# Variants of a minibinder against 6-carboxy-5,6,7,8-tetrahydropterin synthase

The binder covered a patch of strands and adjoining loops on 6-carboxy-5,6,7,8-tetrahydropterin synthase, a surface rich in histidine, asparagine and small residues. All structures and outcomes described here are computed predictions, unverified by experiment.

Target sequence: MVYVTRKEHFSAAHRLYNPEWSDEKNQEVFGKCNNPAGHGHNYYVEVTVVGEPDPETGYVVDLKLLKRVIHDEVLSKVDHKNLNEDVSFLRGKIPTAENIAVGIWEQLIGKIPSGSLHSVKLYETEKNIVEYRG

Starting binder, 72 residues: DEALMRRNLRLLRKFMKEAREYYNRTKDEEMRFDFLDADEYIKYYGYDGLTKSQLSFALGFLNSLYDYVQAQ

Co-folded model of the target and the binder:
């Protein structure tokens, strides 16, 4: 089995809060991420596909096609967006890195041109990293 | 509401102005990409052309950039 990764970037803003909680509890739990003005990140997402190289092309997946799938199914929906308001696949979820990574997986599953979706790894910052494997 | 949107636009203008002044003075590479991306985004739509959602994104992004600038 060969693992192939495509790395992409998007910028988004979010605010972390639980609508069931008081403002005070939200501030205590989420700290700076609860700022009413919002908080922005440059996210990087690594999409990993697993499979065997095709005998005729040598590809597990054509990276140009994978790039297009990631763009059309993910980046077009999240890039330069407020994740609390304008991203339907996150509706009803606190837009934590965890929920964003799961949501991205859900947008990609069944859309990979060849091979199988192995993982979504989301970098909220260079130090804050979440990986979801389905 | 309309009053909240006007308040948020004033904040966005402030944050953008302070980020620009800082970048022009320092050419700080750590914030260069973020500053230029924000500047291009706002230039493309114009302050008065931002939808509520676009303003919400821009304000949060610039708030983070403003916090960075203030910490320097």
């Amino acid at each position: 089995m060969v693992y192939v990764t495509r790395k992409e970037h998007f910028s988004a803003a979010h605010r972390l809060y639980n609508p069931e909680w008081s403002d005070e509890k939200n501030q205590e739990v989420f700290g700076k991420c609860n700022n009413p003005a919002g908080h922005g990140h440059n996210y990087y997402v690594e999409v990993t596909v697993v499979g065997e190289p095709d005998p005729e092309t040598g590809y597990v997946v054509d990276l140009k096609l994978l790039k297009r799938v990631i763009h059309d199914e993910v980046l077009s929906k999240v890039d330069h967006k407020n994740l609390n308001e304008d991203v339907s696949f996150l509706r009803g979820k606190i837009p934590t890195a965890e929920n964003i990574a799961v949501g991205i997986w859900e947008q990609l599953i069944g859309k990979i041109p060849s091979g199988s979706l192995h993982s979504v790894k989301l970098y909220e910052t260079e130090k804050n990293i979440v990986e979801y494997r389905g | 509401d309309e009053a909240l949107m006007r308040r948020n636009l004033r904040l966005l203008r402030k944050f953008m102005k302070e980020a620009r002044e800082y970048y022009n003075r320092t050419k700080d590479e750590e914030m260069r990409f973020d500053f230029l991306d924000a500047d291009e985004y706002i230039k493309y739509y114009g302050y008065d052309g931002l939808t509520k959602s676009q303003l919400s994104f821009a304000l949060g992004f610039l708030n983070s950039l403003y916090d960075y600038v203030q910490a320097q």

From binder helix 2, F33 and D34 met the target strands at H9 and N42, while D37 and Y41 met the target loop residue H80. Binder helix 3, from S53 to S64, ran across target strand residues S11, A12, H39, G40 and N42 and the loops around target A37 and N82. Each mutant was made from, and compared with, the best design so far.

1. Incorporating D67E was predicted to boost affinity. D67, on binder helix 3, had no steady contact with the target, whereas E67 just reached target N35 and H39. The extra methylene probably brought the carboxylate within range of these polar side chains. The mutation was carried forward.

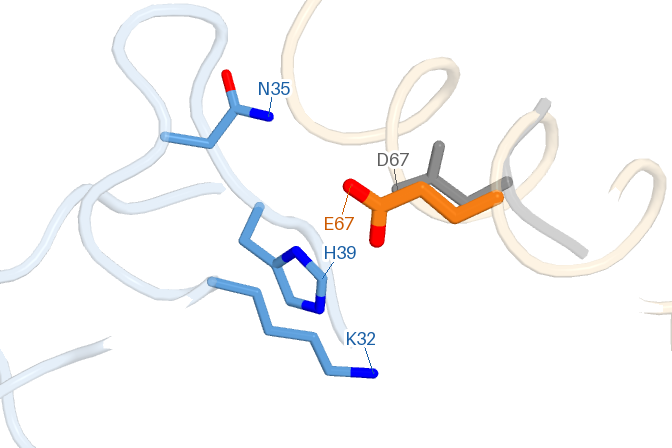
D67E near target K32, N35 and H39, with the old side chain in gray, the new one in orange and target residues in blue. Here and below, any dashes link polar atoms that lie close in one sampled model; the discussion ignores those that don't recur across predictions.

2. E67H lowered the predicted affinity of this binder. The histidine still grazed target N35 but no longer reached target H39. A mostly neutral ring may have suited this polar site less well than a flexible acid, and E67 was retained.

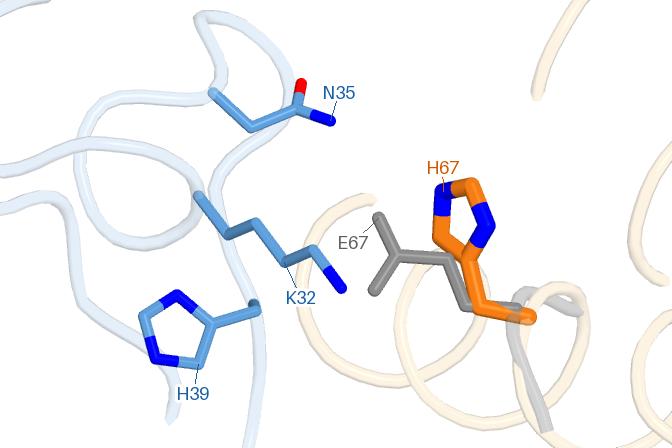
E67H beside target K32, N35 and H39.

3. The short version for D37Y+Y41T+E67S was far worse predicted binding. Binder D37 had hydrogen-bonded to target H80, Y41 had rested against that same histidine, and E67 had brushed target N35 and H39. The mutant could not be placed reliably and was discarded. Changing two partners of target H80 may have been costly, but the mutations' effects could not be separated.

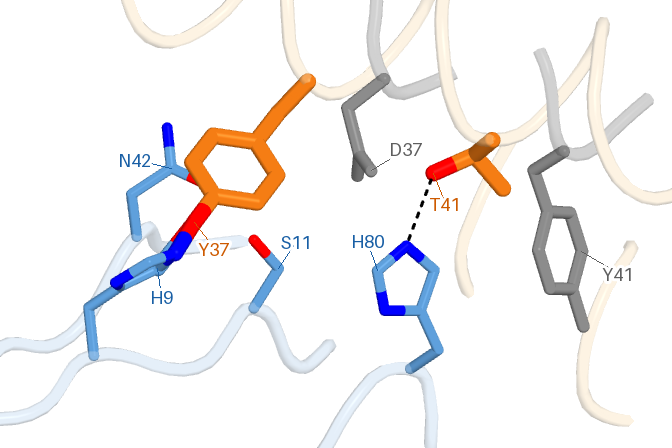
D37Y and Y41T with target H9, S11, N42 and H80.

4. Under N63Y, the computed affinity moved downward. On binder helix 3, N63 had lain against target A37 and hydrogen-bonded to the backbone of target G38; the tyrosine leaned on target N35 instead. Binder G60 also lost its backbone bond to target A37. A new hydrogen bond from binder D37 to target S11 apparently did not offset the looser hold on the loop, and N63 stayed.

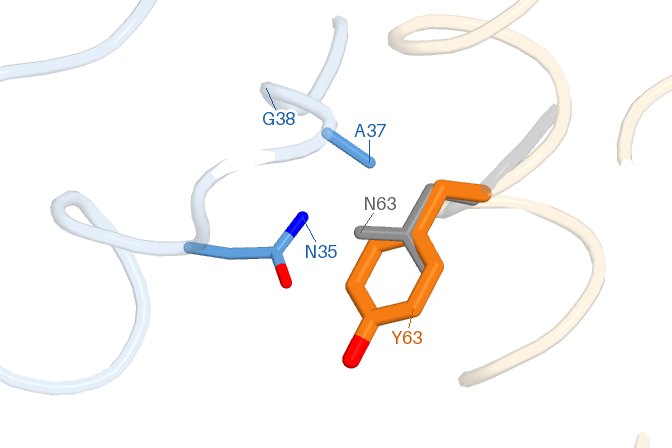
N63Y beside target N35, A37 and G38.

5. When L59V was applied, binding was expected to persist about unchanged. Both leucine and valine at this helix 3 position sat against target A37, suggesting that the shorter side chain sufficed to cover an alanine methyl group. L59 was kept.

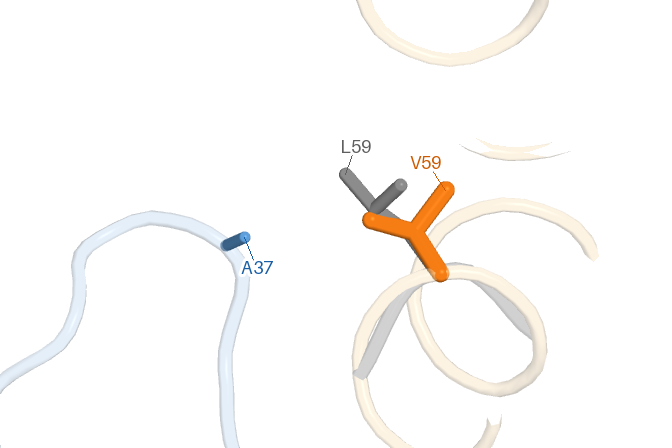
L59V beside target A37.

6. The binder was changed by F57N+G60S+F61L, and what followed for modelled binding was severe impairment. In the middle of helix 3, F57 had contacted target S11, A12, A13, H80 and K81, and F61 had covered target S11 and G40. Binder G60 had formed backbone hydrogen bonds with target A37 and G40. No dependable pose emerged, and the mutant was dropped. Lost aromatic surface or crowding at the glycine site could have contributed.

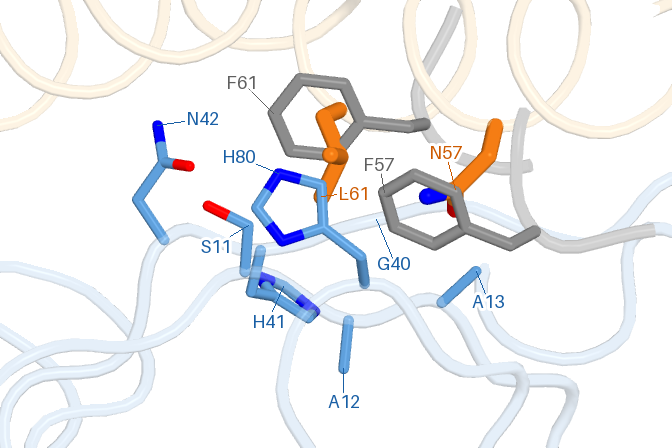
F57N and F61L among target S11, A12, A13, G40, N42 and H80.

7. Incorporating S64Y was predicted to reduce affinity sharply. Binder S64, on helix 3, had nestled against target G40, hydrogen-bonding to its backbone and to target H39. This mutation alone left the binder without a credible placement, probably because a bulky ring could not fit so close to the target backbone. S64 was retained.

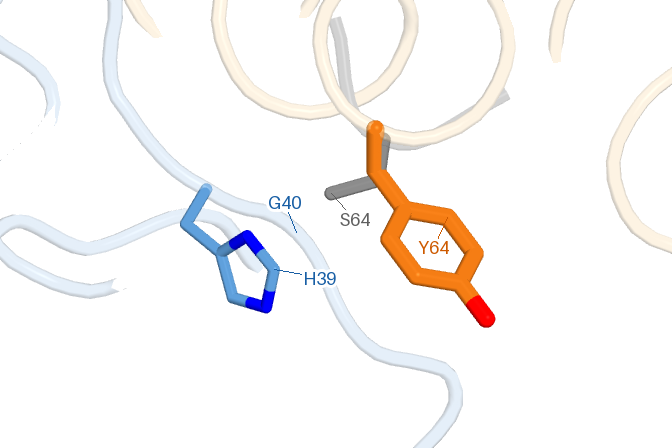
S64Y beside target H39 and G40.

8. D34S raised the predicted affinity of this binder greatly. The serine, on helix 2, preserved the aspartate's hydrogen bond to target N42, and binder D37 gained one to target S11. A small neutral hydroxyl may have satisfied the asparagine without the cost of partly burying a charge. The best design so far now carried D34S+D67E.

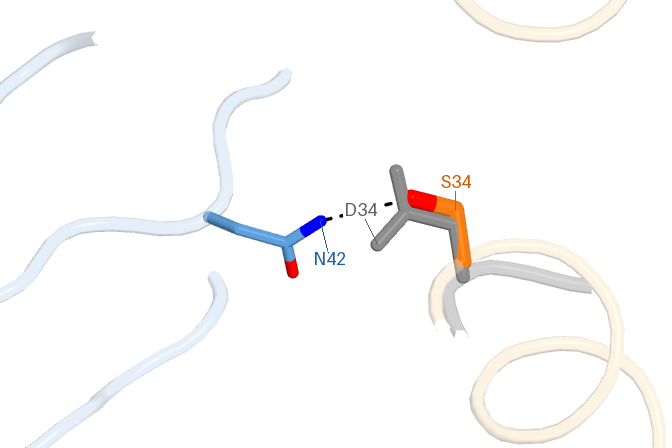
D34S beside target N42.

9. For S34Q+F57Y+N63V, the prediction in short was far worse binding. Binder S34 had bonded to target N42, F57 had lain between target S11, A12, H80 and K81, and N63 had bonded to the backbone of target G38. Valine cannot make that side-chain bond, and glutamine needs more room than serine, but with no trustworthy pose the cause remained open. None of the mutations was adopted.

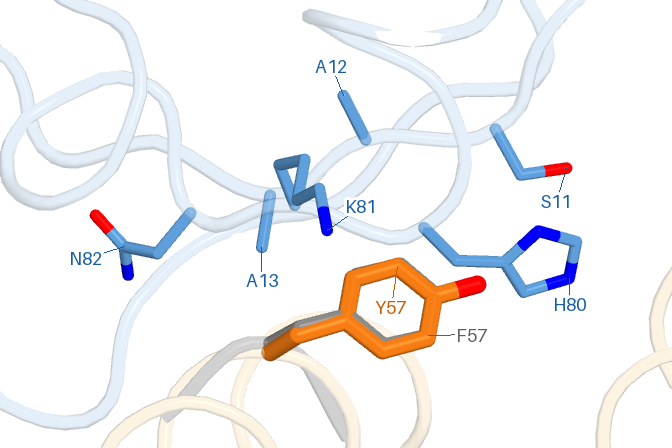
F57Y among target S11, A12, A13, H80, K81 and N82.

10. Under F33N+Y41S+S56K, the computed affinity fell steeply. The helix 2 rings had provided packing, F33 against target H9 and N42 and Y41 against target H80, while S56 on helix 3 had hydrogen-bonded to target N82. The mutant had no well-defined pose and was set aside. Removing two rings, introducing a long cationic side chain, or both could have been responsible.

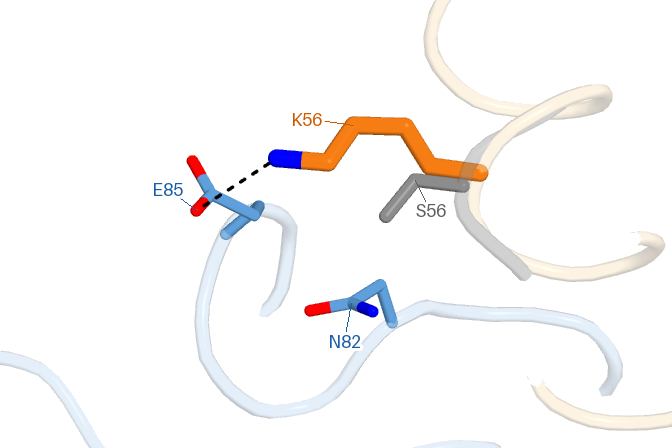
S56K near target N82 and E85.

11. When S56Q+N63L+S64H was applied, binding was expected to weaken greatly. The three original helix 3 residues had made hydrogen bonds to target N82, H39 and the backbone of target G38 and G40. Their replacements were larger or nonpolar, and probably ill-suited as a group to such close polar contacts. The mutant's placement was uncertain, and it was not kept.

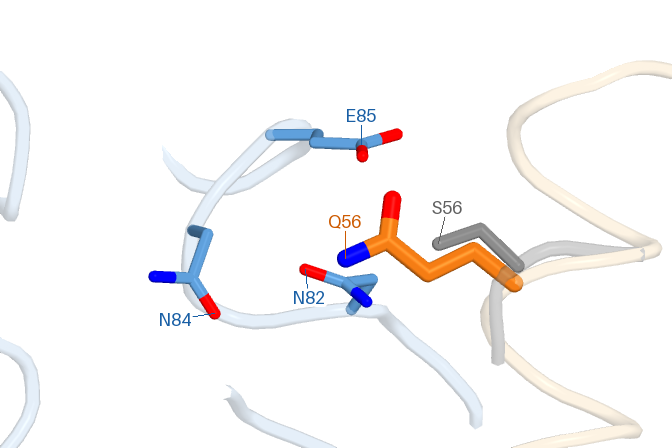
S56Q, laid onto the earlier design's pose, near target N82, N84 and E85.

12. The binder was changed by F61I, and impairment of predicted binding followed. The phenylalanine had spanned target S11, G40 and N42, of which isoleucine retained only G40. The bond from binder D37 to target S11 also disappeared. In this background, the branched side chain seemed to cover the strands less well than the flat ring, so F61 stayed.

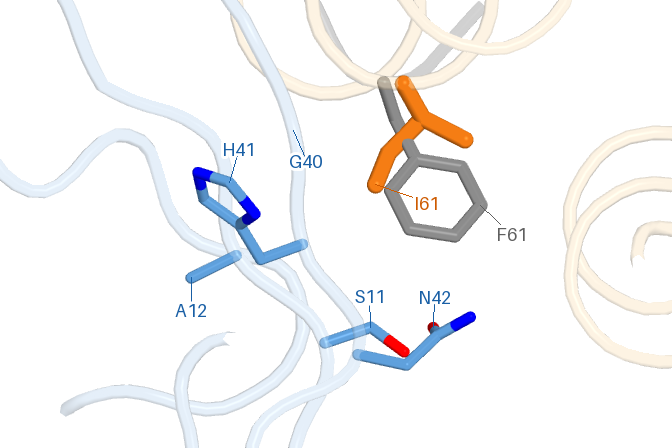
F61I among target S11, A12, G40, H41 and N42.

13. Incorporating F57L+L59F+E67I was predicted to reduce affinity severely. In the best design so far, F57 contacted target S11, A12, H80 and K81, L59 lay on target A37, and E67 now hydrogen-bonded to target N35. The mutant could not be positioned with confidence and was discarded. The lost ring, the added bulk and the lost carboxylate were all possible causes.

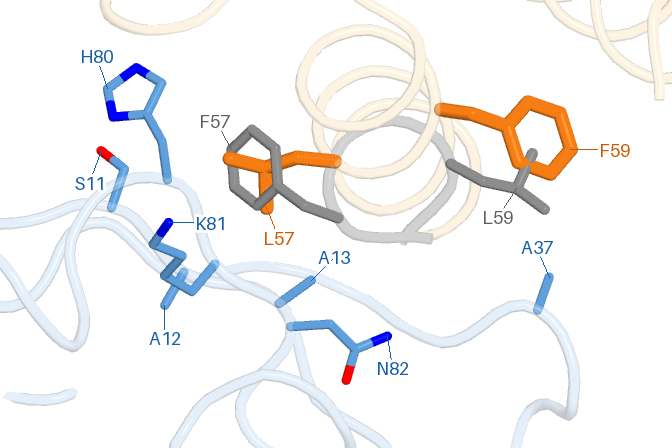
F57L and L59F with target S11, A12, A37, H80 and K81.

14. E67K lowered the computed affinity by a large margin. The hydrogen bond to target N35 gave way to a glancing contact, and binder D37 lost its bond to target S11. Repulsion from nearby target K32 may have contributed. A preference for an acid with sufficient reach would explain why glutamate, which was retained, outranked aspartate, histidine and lysine.

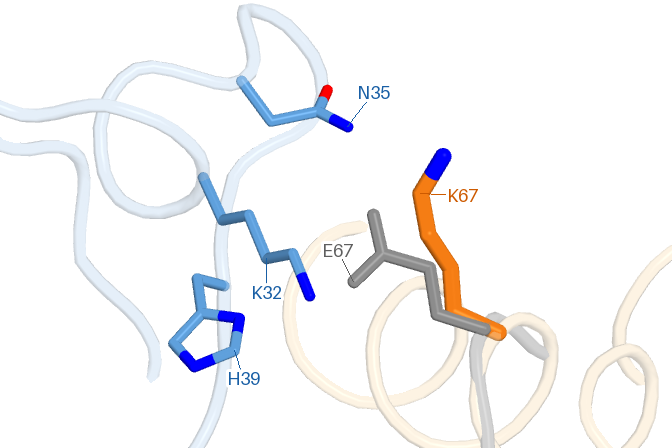
E67K beside target K32, N35 and H39.

15. The short version for F57Y+F61V+S64T was better predicted binding. Binder Y57 kept the ring's packing and added a hydrogen bond to target S11. Binder T64 preserved both of the serine's hydrogen bonds and rested against target H39. Binder V61 only skimmed target S11, A13 and G40, and binder D37 lost its bond to target S11. The gains may have outweighed the reduced packing at position 61, although no mutation could be credited individually. All three were carried forward.

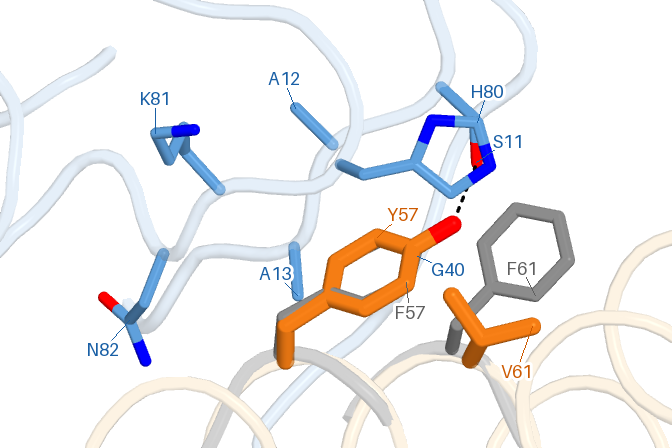
F57Y and F61V among target S11, A12, A13, G40, H80 and K81.

16. Under V61H, the modelled affinity moved downward. The histidine made more contact than valine had, bonding to the backbone of target A12 and pressing against target A12, G40 and H41, while binder E67 gained a bond to target H39. However, binder Y57 and T64 lost their bonds to target S11 and H39, respectively, and binder F33 came away from target H9. Accommodating the polar ring apparently disturbed more valuable contacts, and V61 was kept.

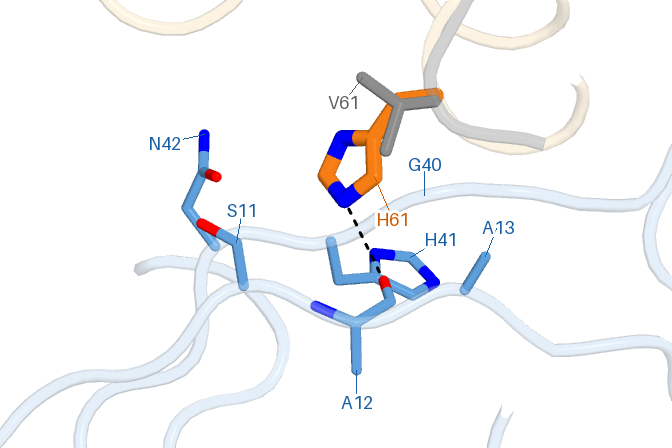
V61H among target S11, A12, A13, G40, H41 and N42.

17. When A38L was applied, binding was expected to weaken. Neither residue at this helix 2 position touched the target steadily. Even so, binder S56 and L59 lost their packing against target N82 and A37, respectively, and binder G60 lost its backbone bond to target A37. The larger side chain may have acted indirectly by shifting helix 3. A38 was retained.

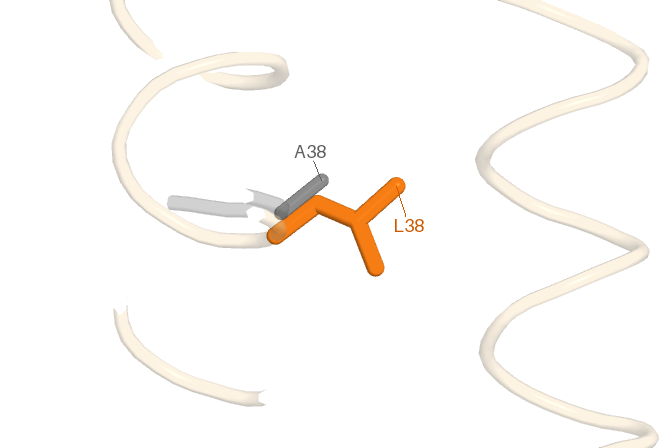
A38L on the binder, with no target residue close enough to be drawn.

18. The binder was changed by D37S+Y57S+G60N, and what followed was a large predicted loss of binding. Binder D37 had bonded to target H80, Y57 had bridged the target's S11 strand and H80 loop, and G60 had paired with the backbone of target A37 and G40. No reliable pose remained, plausibly through a mixture of lost contacts and crowding at position 60. The mutant was dropped.

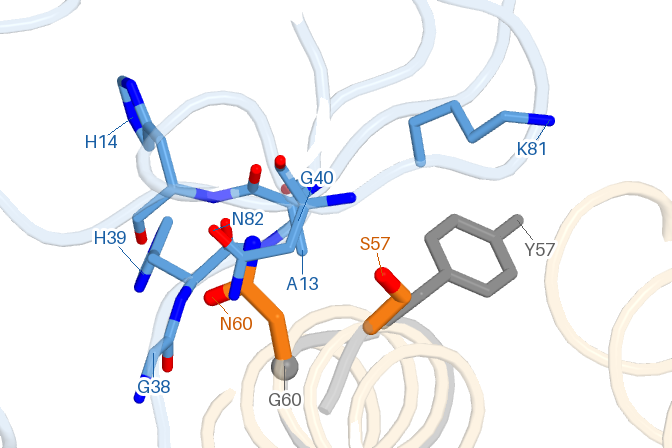
Y57S and G60N, laid onto the earlier design's pose, near target A13, G38, H39, G40, K81 and N82.

The best design overall was mutant 15, which carried D34S+F57Y+F61V+S64T+D67E. It was predicted to bind far better than the starting design, and its interface was modelled with confidence.

Final binder sequence: DEALMRRNLRLLRKFMKEAREYYNRTKDEEMRFSFLDADEYIKYYGYDGLTKSQLSYALGVLNTLYEYVQAQ

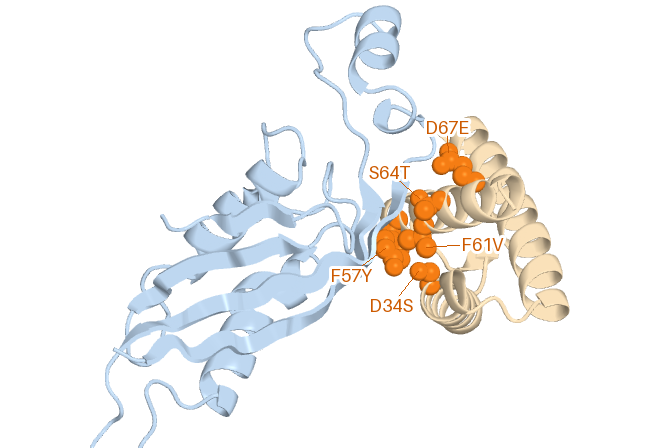
The final complex, with the target in pale blue, the binder in pale orange and side chains that differ from the start as orange spheres.

Against this target, the predictions favored a binder helix lying close to the backbone of target A37 to G40. That meant glycine at binder position 60, asparagine at 63 and a small hydroxyl side chain at 64, with leucine or valine at 59. The better designs also had an aromatic ring at binder position 57, where tyrosine could bond to target S11, and serine at 56 facing target N82. On helix 2, they used serine at 34 to meet target N42, kept F33 against target H9, and held target H80 with D37 and Y41. Binder positions 33, 37, 41, 56, 57 and 60 were changed only in combination, so their individual requirements remained inferences.

At the edge of the interface, the predictions favored glutamate at binder position 67, although its contacts varied between models. Position 61 accepted phenylalanine, or valine alongside Y57 and T64. The predictions argued against tyrosine at binder positions 63 and 64, isoleucine or histidine at 61, histidine and especially lysine at 67, and a bulkier residue such as leucine at 38.